# Redesigning a nanobody against ClpS

The target is the bacterial ATP-dependent Clp protease adaptor ClpS: MGKTKDTTSTPQGSTRTKEKVKDAPQTKQPSQWNVVLHDDDDHSYGYVMGMLVHLFGVSIPASYQMACEVDKSGRVICTTTYKEKAELKREQIHEFGADPAIPKCKGAMTATIEQVPGGNGGNKGGD

The starting nanobody, numbered sequentially along its chain, is: QVQLQESGGGLVQAGGSLRLSCAASGTILYLRPTGWYRQAPGKEREFVATIDFLGELTYADSVKGRFTISRDNAKNTVYLQMNSLKPEDTAVYYCAVRIPGLRGGPRVYDYWGQGTQVTVSS

Modelled complex:
Amino acid sequence: MGKTKDTTSTPQGSTRTKEKVKDAPQTKQPSQWNVVLHDDDDHSYGYVMGMLVHLFGVSIPASYQMACEVDKSGRVICTTTYKEKAELKREQIHEFGADPAIPKCKGAMTATIEQVPGGNGGNKGGD
Amino acid sequence: QVQLQESGGGLVQAGGSLRLSCAASGTILYLRPTGWYRQAPGKEREFVATIDFLGELTYADSVKGRFTISRDNAKNTVYLQMNSLKPEDTAVYYCAVRIPGLRGGPRVYDYWGQGTQVTVSS
């Protein structure tokens, strides 16, 4: 309940009880979206690590773990945020350019955004 | 485009020291396995030392205790400090960077510098 408590109540002076909610509608939070980087065979580990450090501010060890994950699993979640920032980060990935260390590489990697399942979003601090 | 430029070679008496440098453009060296190799006349190129992106160092047995690999991330440069040099250290020394690709498999690209001559006289 990342602060799913409702801080607004209607006191019917009266009659309440508890509980929860089921009760007053919870305050809605912005939906949360994952920015997902997809594997390909035209980019290097160092390209991925450098991009993740630059665009998402992760540490070098974390960037290596994320590169391993995209290599192993085909995808990695780079961040979770509100839709408009997720869209911006996706476009920043698409604009990051080719990997100059890979001769066949002709452009950037591919990213997508996807809405986090389960709906209302968390009570997380966003950027 | 990746370019590696070695410097610091030269002629030195046995027991002396040299420091080799490898500056890179077109790639960030500390995000990749980077190292030094050498080739003496008439011999195969051999491994000398590497440093990886986690900072782990590996040395050939013949140079342990005498050579030190290090890096300066701000200058995108890798160094080889060579102490207690022997005539058998005479070789062309090469900087190399390994570029492992995603998708596993044998997709590895290597880039080499032009080499710098080290000559140790007695």

Every structure and outcome here is a computed prediction, not a laboratory measurement.

## Y109D/Y111E

Is the predicted effect of Y109D/Y111E on affinity positive, negative, or null? Negative. In the binder's CDR3 loop, Y109 rests against target I102 and P103, while Y111 hydrogen-bonds to the backbone of target A101. With two acids in their place, the binder cannot be positioned reliably, so the new contacts are unknown. Aromatic rings probably suit this nonpolar stretch of target loop better than charges do. The starting sequence remains the working design.

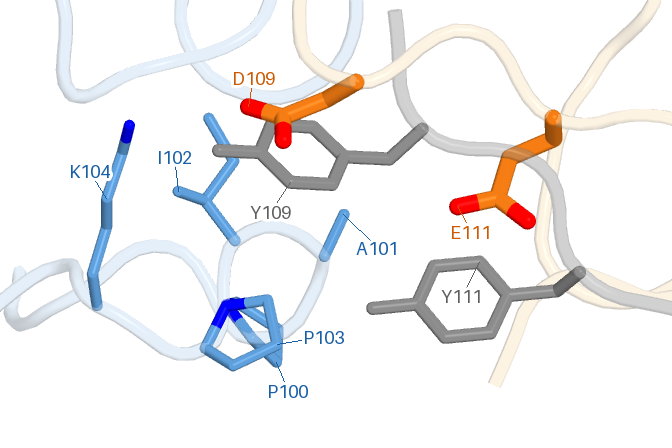
Y109D/Y111E beside target residues P100 to K104, with old side chains in gray, new ones in orange and target residues in blue. The close-ups each come from a single predicted structure, whose polar contacts are dashed; the text goes by what most predictions agree on, which may be fewer bonds.

## Y30V

Is Y30V a predicted upgrade? Yes, a large one. In CDR1, the tyrosine only grazes target I60, and the valine makes no consistent contact. Elsewhere, binder F53 gains contact with target Y45, and binder L102 loses its packing against target D71. Removing a bulky ring may let the loops settle better, but the contacts do not explain so large a gain. Y30V enters the working design.

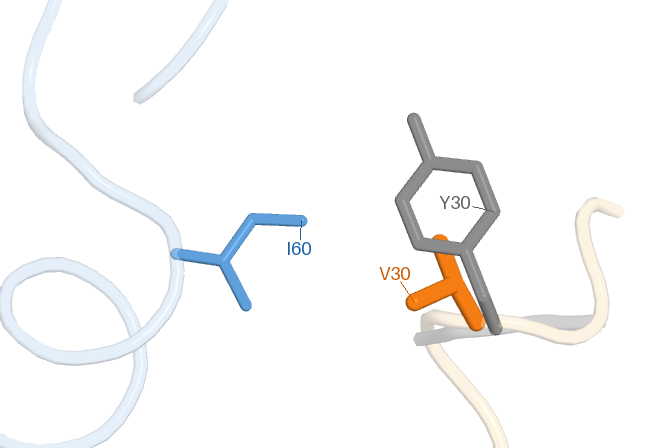
Y30V beside target I60.

## L31F/R32N

Is L31F/R32N expected to make this binder stickier to the target? Yes, much stickier. Binder L31 touches target M49 and I60, and F31 keeps both while adding G46, G50 and V53. Glycines leave room on a helix surface, which a broad, flat ring plausibly fills better than leucine.

Meanwhile, binder R32 gives up a hydrogen bond to target S44 and packing against G46, which N32 only brushes. The contacts point to the phenylalanine, but the two changes arrive together and share the credit. Both are carried forward.

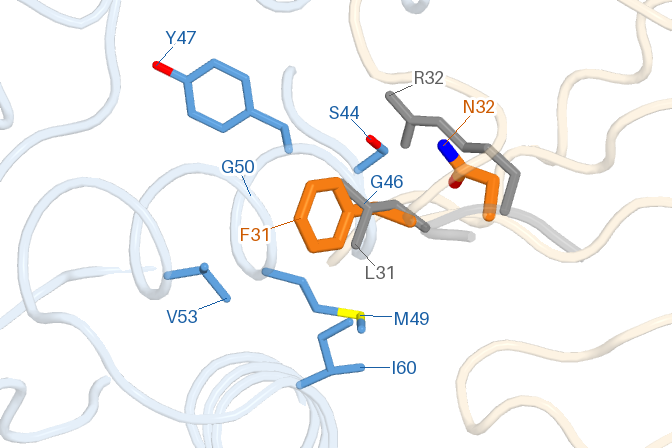
L31F/R32N with target S44, G46, M49, G50, V53 and I60.

## G101L/G104K

Is the modelled effect of G101L/G104K on affinity positive, negative, or null? Null. In CDR3, G101 skims target H43, S44 and Y45, whereas L101 leans on target I102. Binder K104, like the glycine before it, hardly reaches target D71, so the opposite charges form no salt bridge. The added side chains bring no net benefit, and neither is kept.

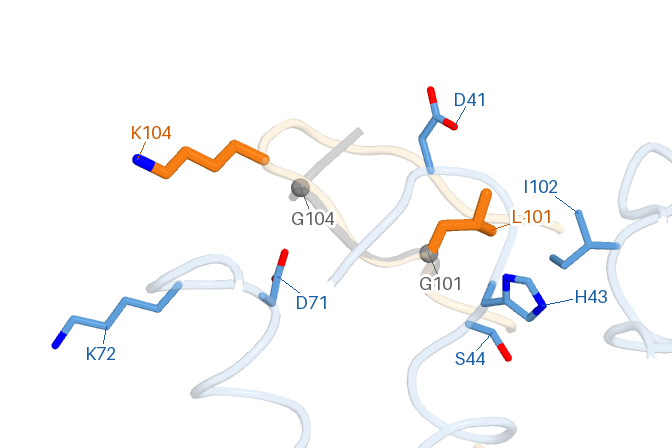
G101L/G104K with target H43, S44, D71 and I102.

## F31N

Is F31N an upgrade in predicted binding? No, a steep downgrade. Binder F31 spans the target's helical patch from G46 to I60, but N31 touches only M49. Binder L102 also loses contact with target M109. This lone change shows that position 31 matters, probably because a small polar amide cannot cover a greasy surface as the ring does. The working design keeps F31.

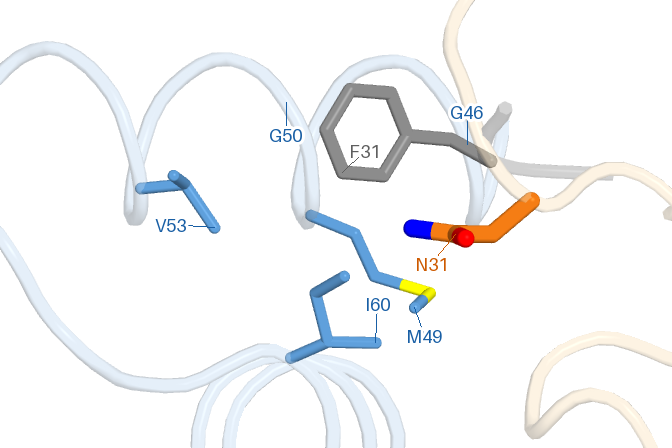
F31N with target G46, M49, G50, V53 and I60.

## I99Y/G104R

Does I99Y/G104R make the modelled binder stickier? No, far less sticky. In CDR3, I99 sits against target A101, and Y99 holds that contact while also reaching target S44. Binder R104 stays at the fringe of target D71, as the glycine does. The contacts leave the drop unexplained: the tyrosine could be too bulky, or the arginine could constrain the loop. Both changes are dropped.

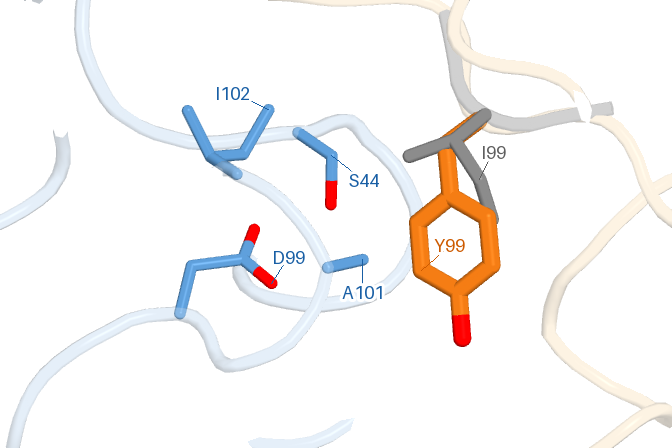
I99Y with target S44, D99, A101 and I102.

## F53M/R107F

Is the computed effect of F53M/R107F on affinity positive, negative, or null? Null. In CDR2, F53 lies against target Y45, M49 and Y64, and methionine, also nonpolar, retains M49 and Y64. Binder position 107, in CDR3, has no lasting contact as either arginine or phenylalanine. The ring at binder position 53 therefore looks dispensable, but the working design stays as it is.

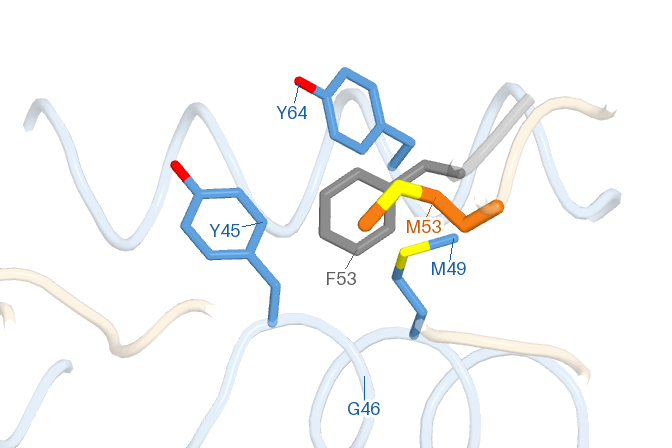
F53M with target Y45, G46, M49 and Y64.

## F31N/L102I

Is F31N/L102I a predicted upgrade? No, a large downgrade. Binder N31 reaches only G46 and M49 of the target patch that the ring covers. In CDR3, I102 preserves the leucine's backbone hydrogen bond with target H43 and much of its packing, but trades target V70 and D71 for D39. Binder I28 also picks up target A101.

Since F31N alone already does great harm, this design says little about the isoleucine. Neither change is kept.

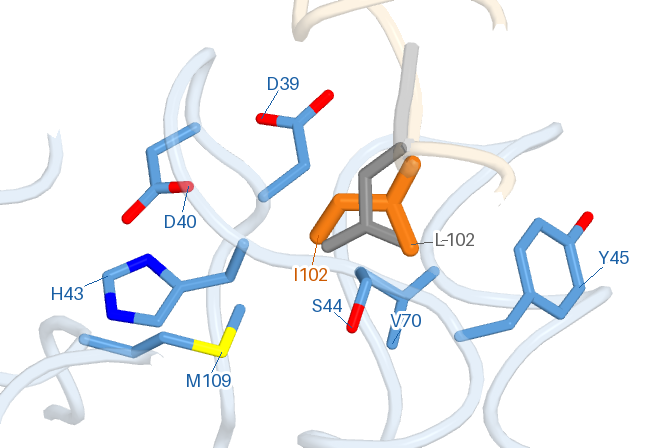
L102I with target D39, H43, Y45, V70 and M109.

## F53P/G101P

Is F53P/G101P predicted to make the binder stickier? Yes, stickier. Binder P53 touches only target M49, giving up Y45 and Y64, but its neighbor L54 gains contact with target I60. Binder P101 skims target H43, S44 and Y45 just as the glycine does.

Proline restricts the backbone, so the gain may come from holding CDR2 or CDR3 in a shape that fits the target. Neither proline is tested alone, and both join the working design.

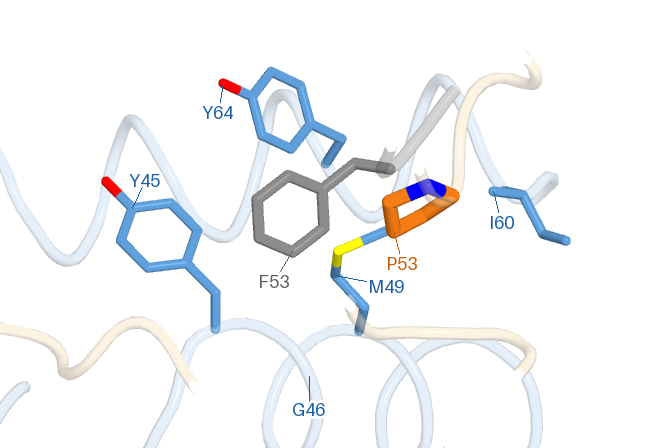
F53P with target Y45, M49, I60 and Y64.

## I28S/F31I

Is the predicted effect of I28S/F31I on affinity positive, negative, or null? Strongly negative. In CDR1, S28 loses the isoleucine's faint touch on target A101, while I31 keeps target G46, M49 and I60 but misses G50 and V53. Binder L54 also lets go of target I60. In CDR3, P101 gains target I102, and L102 swaps packing against target H43 for V70.

The serine may contribute, but the result suggests that being hydrophobic is not enough at binder position 31 without the ring's reach. Both changes are discarded.

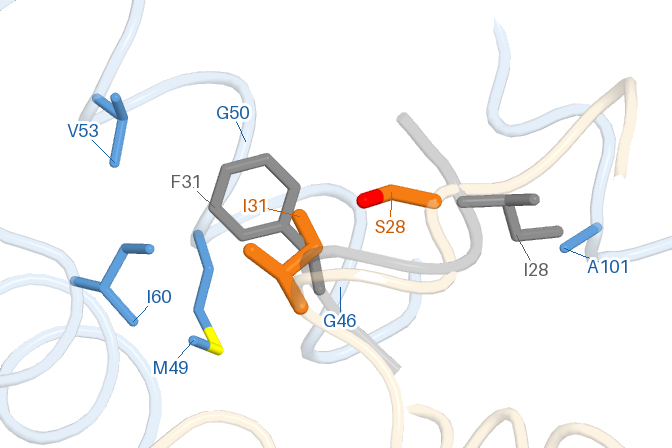
I28S/F31I with target G46, M49, G50, V53, I60 and A101.

## L102Y

Is L102Y an upgrade in computed affinity? No, a downgrade. Binder L102 nestles among target H43, S44, Y45, V48, D71 and M109, with its backbone hydrogen-bonded to that of H43. The tyrosine reaches target D39 and V70 and hydrogen-bonds to the backbone of A67, but loses M109 and the H43 bond. Binder P100 also loses its backbone bond with target Y45, although binder R103 gains a salt bridge to target D41.

The larger ring seems to pry the loop away from its backbone pairing, at a cost the new contacts do not repay. The leucine stays.

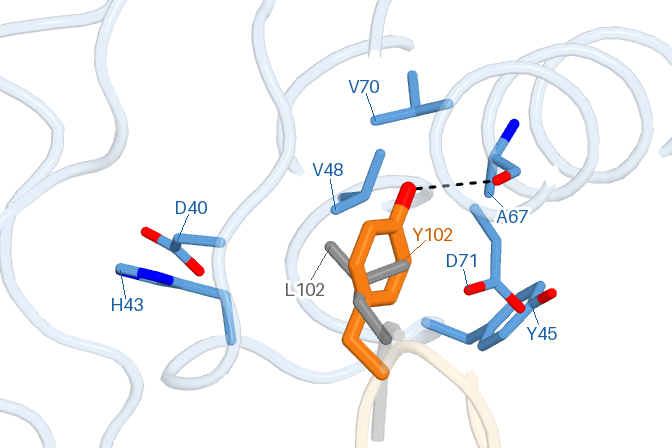
L102Y with target H43, Y45, V48, A67, V70 and D71.

## R103Y/G104R

Is R103Y/G104R expected to make the binder stickier? No, about equally sticky. Binder R103 lies along the target's acidic D39, D40 and D41, with a salt bridge to D39 and a backbone hydrogen bond to D71. Y103 keeps only the D41 contact. However, binder R104 now forms a salt bridge with target D71 and hydrogen-bonds to its backbone, and binder L102 gains target V70.

One charge pair may be compensating for the other. Arginine's tolerance at 104 here also hints that I99Y drives the earlier loss, though the surrounding loop differs. The working design is unchanged.

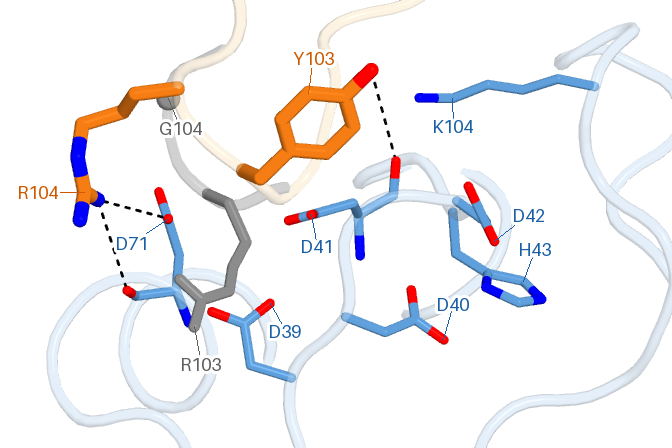
R103Y/G104R with target D39, D40, D41 and D71.

## V30I

Is the modelled effect of V30I on affinity positive, negative, or null? Null. Valine and isoleucine both just graze target I60 in this setting. At the edge of the interface, an extra carbon apparently has little to do, and the binder keeps V30.

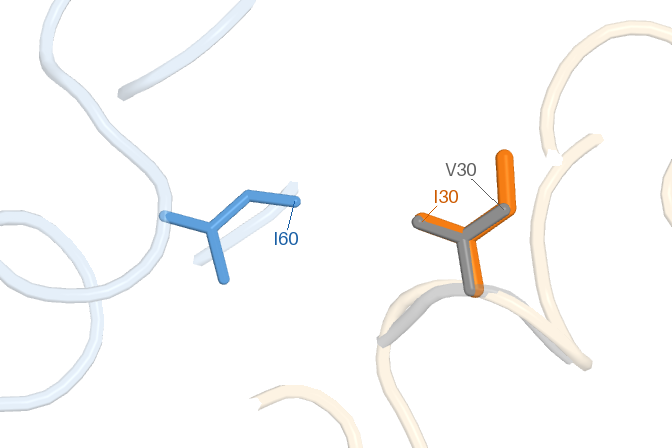
V30I beside target I60.

## F31S/L54I

Is F31S/L54I a predicted upgrade? No, a severe downgrade. Of the ring's target contacts, binder S31 retains only G46. In CDR2, L54 touches target I60, P61 and Y64, whereas I54 reaches only Y64. Binder L102 also exchanges packing against target H43 for V70. Both changes uncover nonpolar surface on the target's helices, which probably explains the loss, though their shares cannot be separated. Neither is kept.

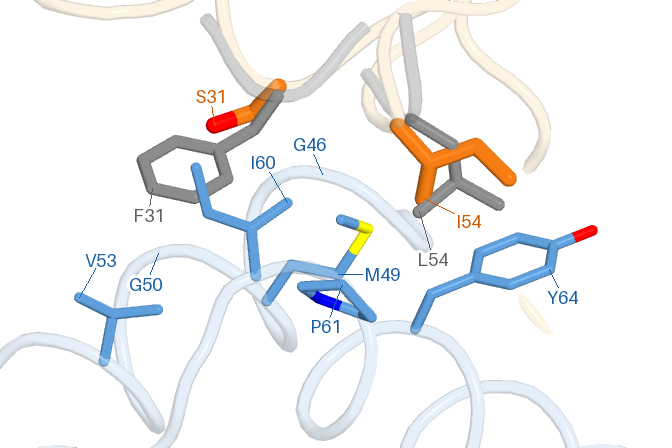
F31S/L54I with target G46, M49, G50, V53, I60, P61 and Y64.

## F31A/R103N

Does F31A/R103N make the modelled binder stickier? No, much less sticky. Binder A31 touches only target G46. Binder N103 keeps the contact with target D41 and the bond to D71, and adds a hydrogen bond to the backbone of D40, but this neutral side chain loses the D39 salt bridge. Binder L54 slips off target I60, while binder L102 gains target V70.

Losing the ring is the likelier cause, since every design that replaces F31 falls sharply, but the lost charge may add to it. Both changes are dropped.

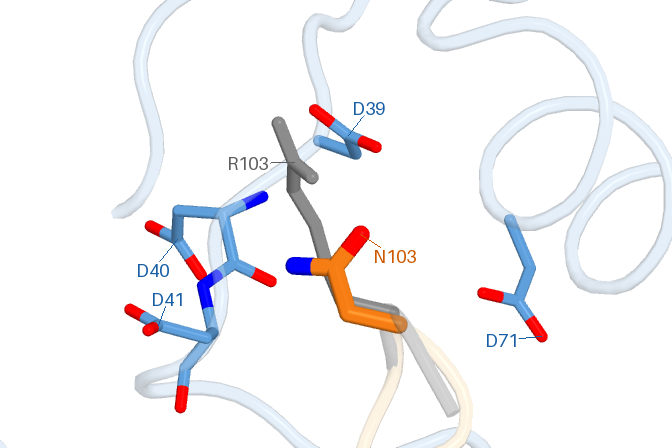
R103N with target D39, D40, D41 and D71.

## The final design: Y30V/L31F/R32N/F53P/G101P

The best design overall has a confidently modelled interface and is predicted to bind far better than the starting nanobody.

Its sequence is: QVQLQESGGGLVQAGGSLRLSCAASGTILVFNPTGWYRQAPGKEREFVATIDPLGELTYADSVKGRFTISRDNAKNTVYLQMNSLKPEDTAVYYCAVRIPPLRGGPRVYDYWGQGTQVTVSS

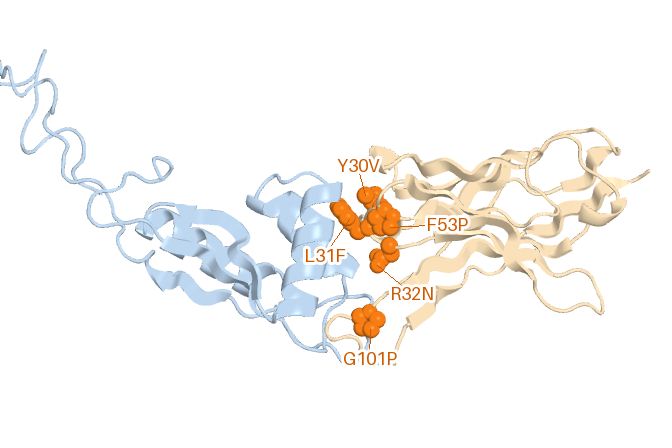
The whole final complex, with the target in pale blue, the binder in pale orange and the side chains that differ from the start as orange spheres.

## What ClpS wants from a binder

The predictions most clearly favor phenylalanine at binder position 31, covering target G46, M49, G50, V53 and I60. Binder L54 extends that nonpolar cover across target I60, P61 and Y64. A modest aliphatic residue is preferred to tyrosine at binder position 30, and prolines at 53 and 101 help as a pair.

In CDR3, the predictions favor leucine over tyrosine at 102, with the backbones of binder P100 and L102 bonded to target Y45 and H43. An arginine facing the target's acids appears useful, either at 103 toward D39 or at 104 toward D71. Binder I99, Y109 and Y111 supply nonpolar and aromatic side chains for the target loop from A101 to P103.

The predictions disfavor smaller or polar residues at binder position 31, acids replacing both tyrosines at 109 and 111, and the I99Y/G104R combination. They also argue against extra bulk at 102 that gains side-chain contacts at the expense of backbone hydrogen bonds.